Nanobody design against a Rotaria magnacalcarata homeobox domain-containing protein

The target was a homeobox domain-containing protein from Rotaria magnacalcarata, and the sequence used may be only one domain of it. The binding site was mostly helical, with aromatic and charged side chains bordered by a few loop residues. All structures and binding effects described here are computed predictions, not measurements.

Target sequence: MDYYYTSCEFFTQCATVTLRVYLEITNVEKKLTDEQVQYLHEYYTMNQIPEPIEIDAIAKHWNIDDFDLSNWFFSRYMIDRAVEQRRFEAKRIAA

Starting nanobody sequence: QVQLQESGGGLVQAGGSLRLSCAASGSTSGIEMMGWYRQAPGKLRELVAAISSNGLTGYADSVKGRFTISRDNAKNTVYLQMNSLKAEDTAVYYCNALVKEDGPWYMYWGQGTQVTVSS

Numbering is sequential along each chain, not by an antibody scheme. At the start, the binder's CDR2 lay against the target's I49 loop and the helix carrying F67 and F74, while CDR3 reached along the target from Y77 to F88. Each variant was made from, and compared with, the best design so far, called the template.

With Y59D in CDR2, the modelled interface deteriorated. The tyrosine had packed against target F67 and hydrogen-bonded through its backbone to target N71, whereas the aspartate variant could not be placed reliably. A carboxylate may be unwelcome near the target's D65 and D68, though no dependable structure supported this.

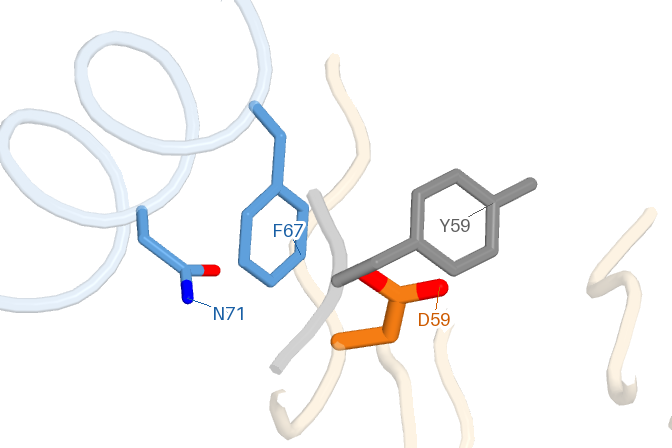
Y59D beside target F67 and N71, with the old side chain in gray, the new one in orange and target residues in blue. The close-ups each come from a single predicted structure, whose polar contacts are dashed; a bond that most other predictions lack is treated as absent in the text.

G103T/Y106L in CDR3 left the modelled interface about the same. Position 103 made no consistent contact as either residue, while L106 packed on target Y4, where the tyrosine had only grazed target Q85. The binder shifted, bringing its L47 onto target F74 but losing CDR2 contacts with target F74 and S70, so gains and losses may have cancelled.

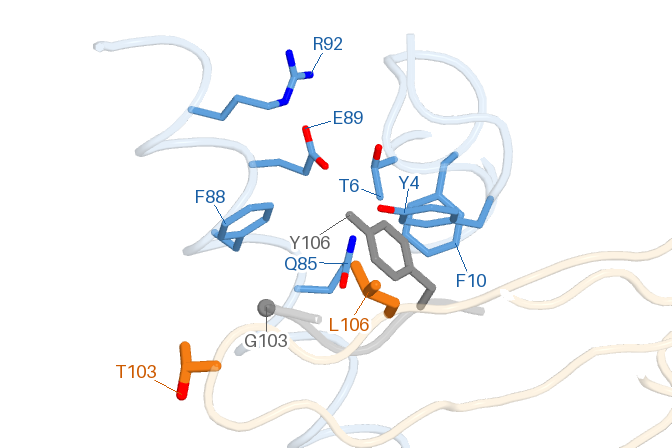
G103T/Y106L with target residues including Y4, Q85 and F88.

G55S/W105Y made little difference to the modelled interface. In CDR2, serine only brushed target P52, as glycine had. In CDR3, the smaller Y105 stayed against target R81 but gave up the tryptophan's packing and hydrogen bond with target E84, which suggested that these were dispensable here.

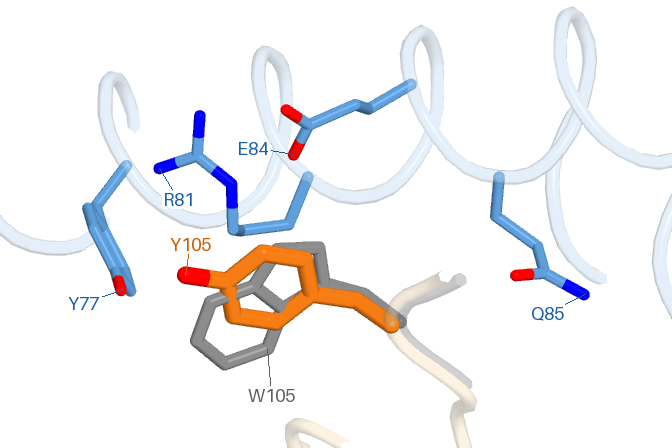
W105Y with target Y77, R81, E84 and Q85.

T57V in CDR2 improved the modelled interface. Valine kept the backbone hydrogen bond to target S70 and added packing against target F67. It has nearly the shape of threonine, with a methyl in place of the hydroxyl, and probably made a better neighbour for the aromatic ring. This variant became the template.

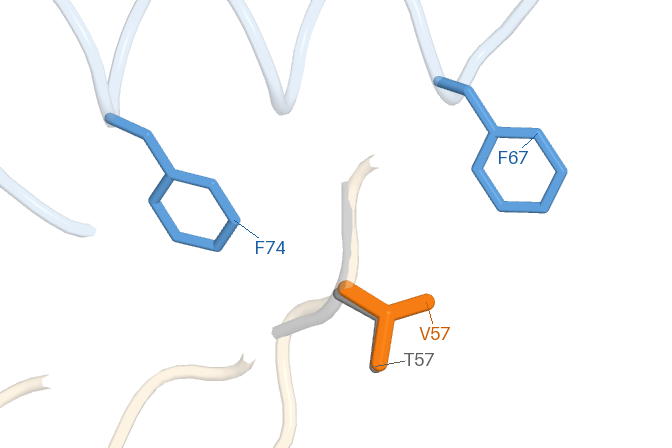
T57V with target F67 and F74.

E32L/Y106F caused the modelled interface to deteriorate. In CDR1, E32 had packed on and hydrogen-bonded to target Y77, which leucine hardly reached. F106 gained packing on target F88, while binder R45 lost target Q13. The missing hydrogen bond was a plausible cause, but the substitutions were not tested apart.

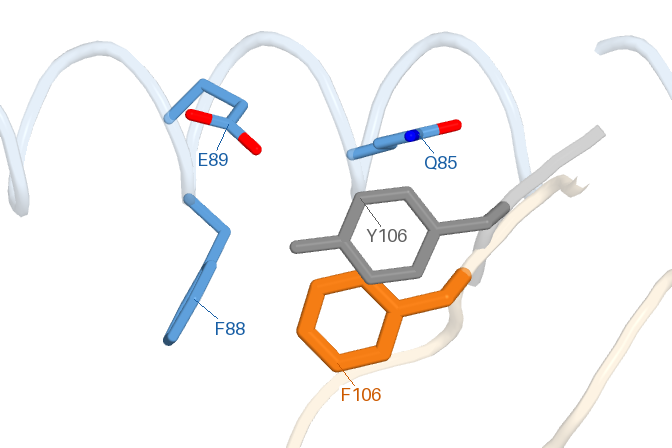
Y106F with target Q85, F88 and E89.

With G55H/Y59R, both in CDR2, the modelled interface improved. Histidine packed against target P52, which glycine had scarcely touched, and arginine kept the tyrosine's contacts with target F67 and N71. The binder repositioned: its N54 and L56 gained target I49 and its L47 gained F74, while contacts with target M78, V17 and Q13 were lost. A closer fit around CDR2 may explain the gain, though this variant could not divide the credit. Both substitutions entered the template.

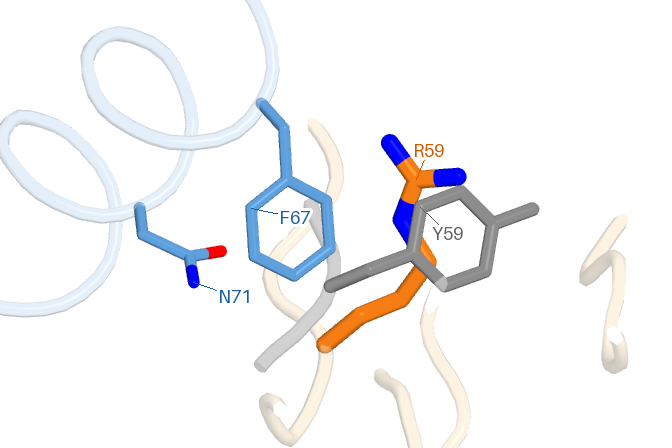
Y59R with target F67 and N71.

The reversion R59Y made the modelled interface deteriorate sharply. Arginine had contacted target F67 and N71, but with tyrosine no trustworthy binding position emerged. Since this variant amounted to the previous template plus G55H, the histidine apparently brought no benefit while tyrosine occupied position 59.

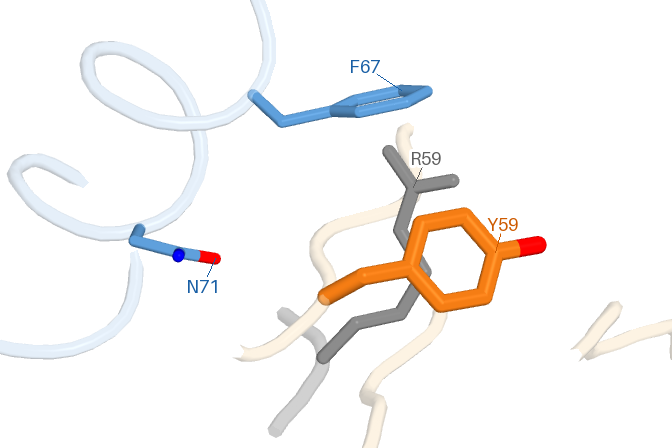
R59Y with target F67 and N71.

A50V, at the start of CDR2, also led the modelled interface to deteriorate. Both side chains packed on target F74, but with valine, binder N54 lost its packing on target I49, H55 lost P52 and L56 lost F73. Binder D61 also came near the like-charged target D68. The branched side chain may have propped the loop away from the surface.

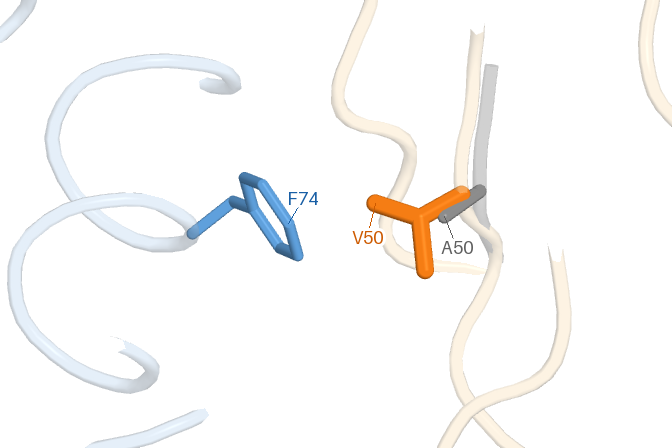
A50V with target F74.

N54S/R59W in CDR2 brought a large deterioration in the modelled interface. Serine preserved the hydrogen bond to the backbone of target I49 but lacked asparagine's packing on target I49 and E51. Tryptophan made the same contacts as arginine, with target F67 and N71. Elsewhere, binder L56 gained target F74, while M107 and W109 lost target S7 and F10. Either the shorter residue or the bulkier one could have been responsible.

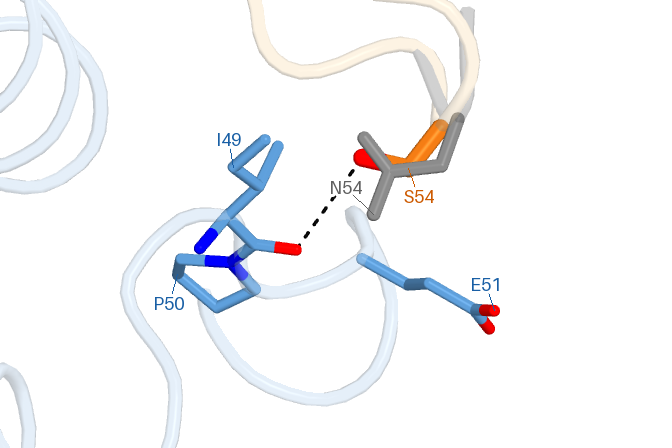
N54S with target I49, P50 and E51.

With N54V/Y108F, the modelled interface deteriorated. Valine still packed on target I49, but it had no polar group to bond to that residue's backbone, and it lost target E51. Position 108 in CDR3 stayed marginal, near target Y3, and binder M107 and W109 again lost their contacts with target S7 and F10. Position 54 was the likelier cause, though it was not isolated.

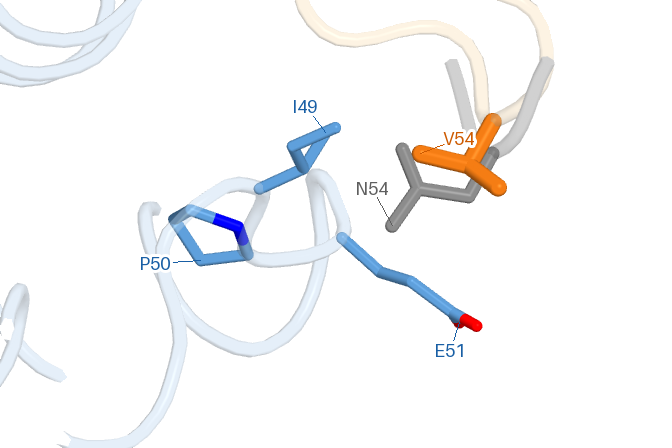
N54V with target I49, P50 and E51.

L56M/P104G gave an improved modelled interface. In CDR2, leucine had packed on target I49, I55, S70 and F73; methionine gave up S70 and added P50 and F74. Its long, flexible side chain may have fitted this hydrophobic patch better. In CDR3, glycine lost the proline's packing on target F88 but presumably loosened the loop. The binder shifted, and its W109 left target F10. The pair was carried into the template, with their separate contributions unknown.

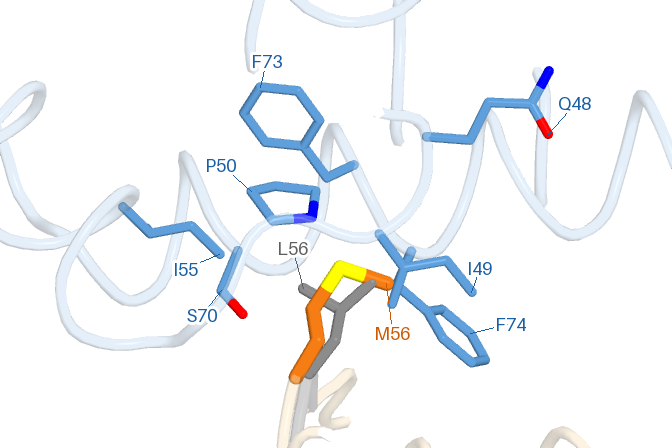
L56M with target residues including I49, P50, I55, F73 and F74.

D102G/W105Y in CDR3 left the modelled interface essentially unchanged. Position 102 only skimmed target F88, before and after. Y105 kept the packing on target R81 and the backbone hydrogen bond to Q85, lost packing on Q85, and packed on E84 instead of hydrogen-bonding to it. Once more, either aromatic residue seemed to serve.

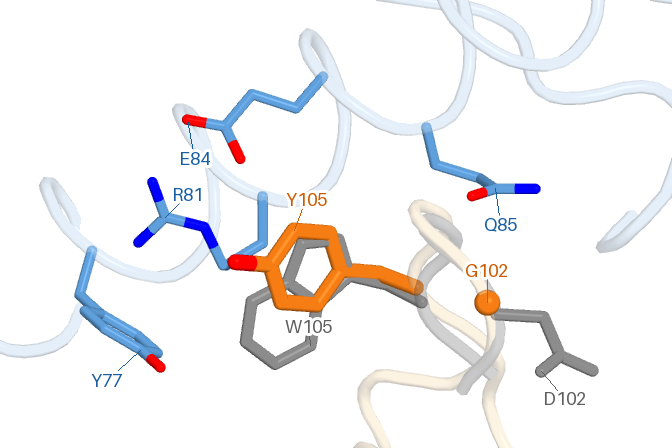
D102G/W105Y with target Y77, R81, E84 and Q85.

G58N in CDR2 made the modelled interface deteriorate. Where glycine had made only glancing contact with target N71 and F74, asparagine packed on both and hydrogen-bonded to target E24 and N71. However, the binder moved, taking its L47 off target F74 and its H55 off P52, although its D61 also moved away from the like-charged E24. The local gains may have cost the loop its overall fit.

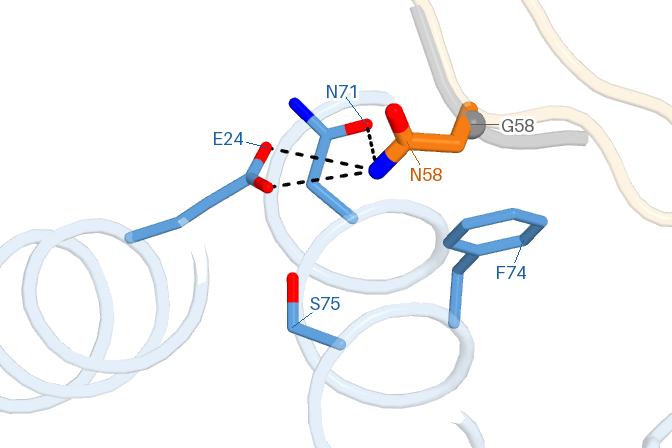
G58N with target E24, N71, F74 and S75.

L98M in CDR3 had no appreciable effect on the modelled interface. Methionine retained leucine's packing on target M78 and R81 and extended it to Y77. The position appeared to accept either hydrophobic side chain, with no reward for the extra reach.

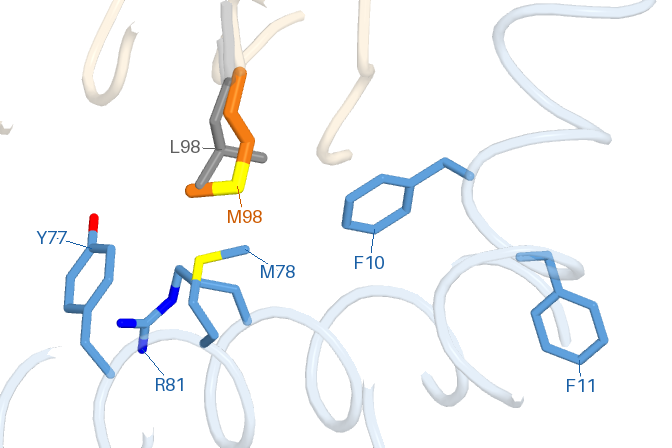
L98M with target residues including Y77, M78 and R81.

After G58A, the modelled interface held steady. The added methyl packed on target N71 and F74, and binder M33 and L98 gained target I49 and Y77, respectively. Against that, binder H55 lost target P52, M56 lost P50 and I55, and D61 approached the like-charged D68. Alanine seemed small enough to be tolerated where asparagine had not been.

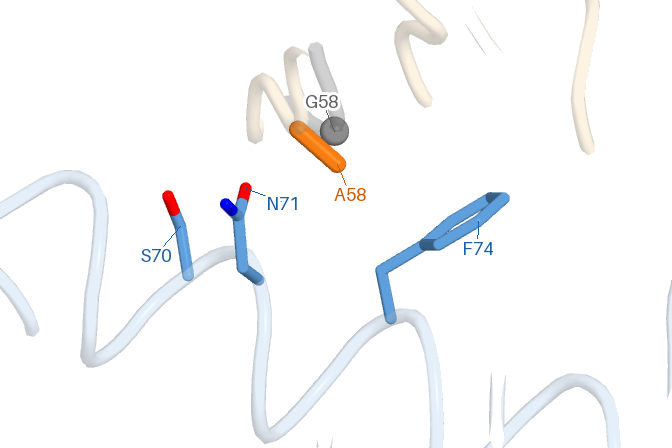
G58A with target S70, N71 and F74.

R59S left the modelled interface much as it was. Serine lost the packing on target F67 but kept the backbone hydrogen bond to N71, and framework L44 of the binder gained target T16. This template therefore seemed to need neither the charge nor the length of arginine.

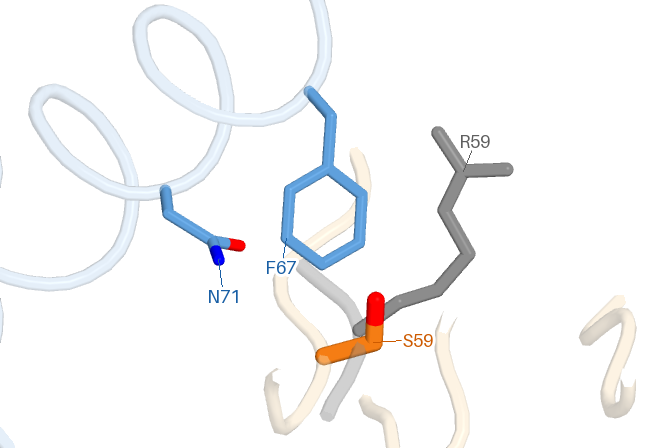
R59S with target F67 and N71.

With N54I, the modelled interface deteriorated markedly. Isoleucine packed on target I49 but lost the hydrogen bond to its backbone and the contact with target E51. Binder M56 also lost target I55, and L98 lost R81. This single substitution supported the inference that asparagine suited the loop by both bonding and packing, a combination that serine, valine and isoleucine all lacked.

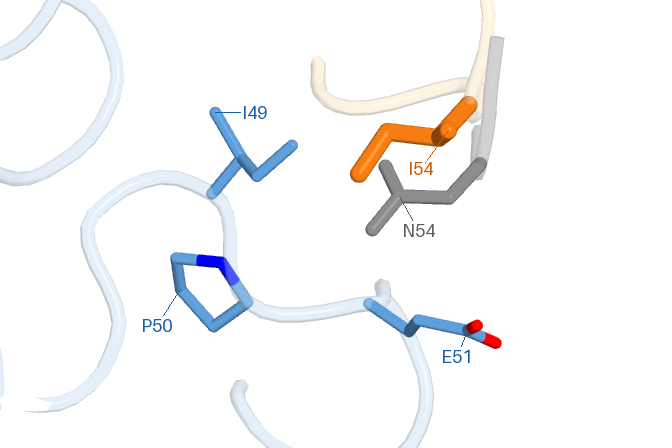
N54I with target I49, P50 and E51.

R59Y, now in the template containing L56M/P104G, again made the modelled interface deteriorate steeply. Tyrosine kept the contacts with target F67 and N71, so these did not explain the result. The binder shifted, gaining contacts with target R20, F67 and F74, while its L47 left F74, H55 left P52 and M56 left I49. Given that serine was tolerated, the rigid ring may have disturbed the seating of CDR2.

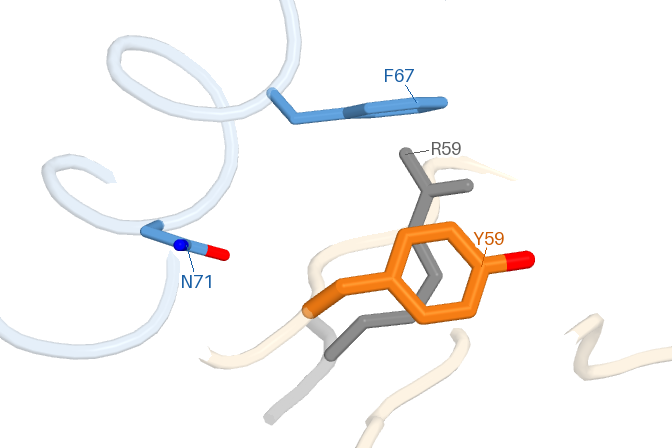
R59Y with target F67 and N71.

The best design overall was G55H/L56M/V57-containing CDR2 with arginine at 59 and glycine at 104, that is, G55H/L56M/T57V/Y59R/P104G relative to the start. Its modelled interface was greatly improved over the starting one, although the prediction carried only moderate confidence.

Final nanobody sequence: QVQLQESGGGLVQAGGSLRLSCAASGSTSGIEMMGWYRQAPGKLRELVAAISSNHMVGRADSVKGRFTISRDNAKNTVYLQMNSLKAEDTAVYYCNALVKEDGGWYMYWGQGTQVTVSS

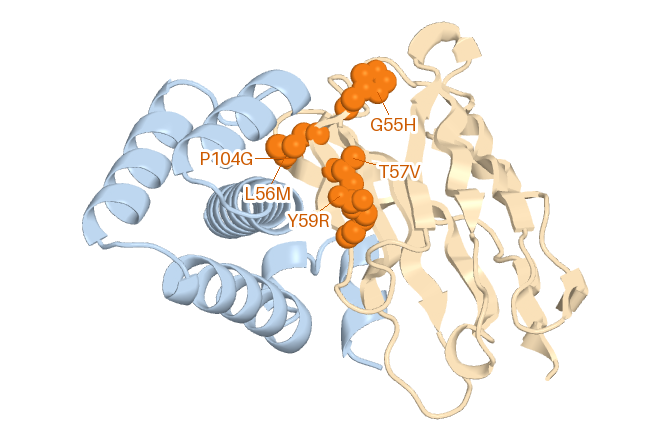
The final complex, with the target in pale blue, the binder in pale orange and side chains that differ from the start as orange spheres.

For this target, the predictions favor an interface carried mainly by CDR2. They favor asparagine at binder position 54, bonded to the target's I49 backbone, and a flexible hydrophobic residue at 56 against target I49, P50, I55, F73 and F74. Valine was preferred to threonine at 57, and histidine at 55 rested on target P52, though its benefit and that of M56 were seen only in paired substitutions. Positions 50 and 58, facing target F74, are best kept small, and arginine or serine suited 59. Binder M33 and L47 also covered target F74, and K64 formed a salt bridge with target D65. CDR3 appeared more permissive, accepting leucine or methionine at 98 and tryptophan or tyrosine at 105, both positions lying against target R81. The predictions argue against branched hydrophobic residues at 54, added bulk at 50, anything as large as asparagine at 58, and aspartate or, with H55 present, a large aromatic ring at 59.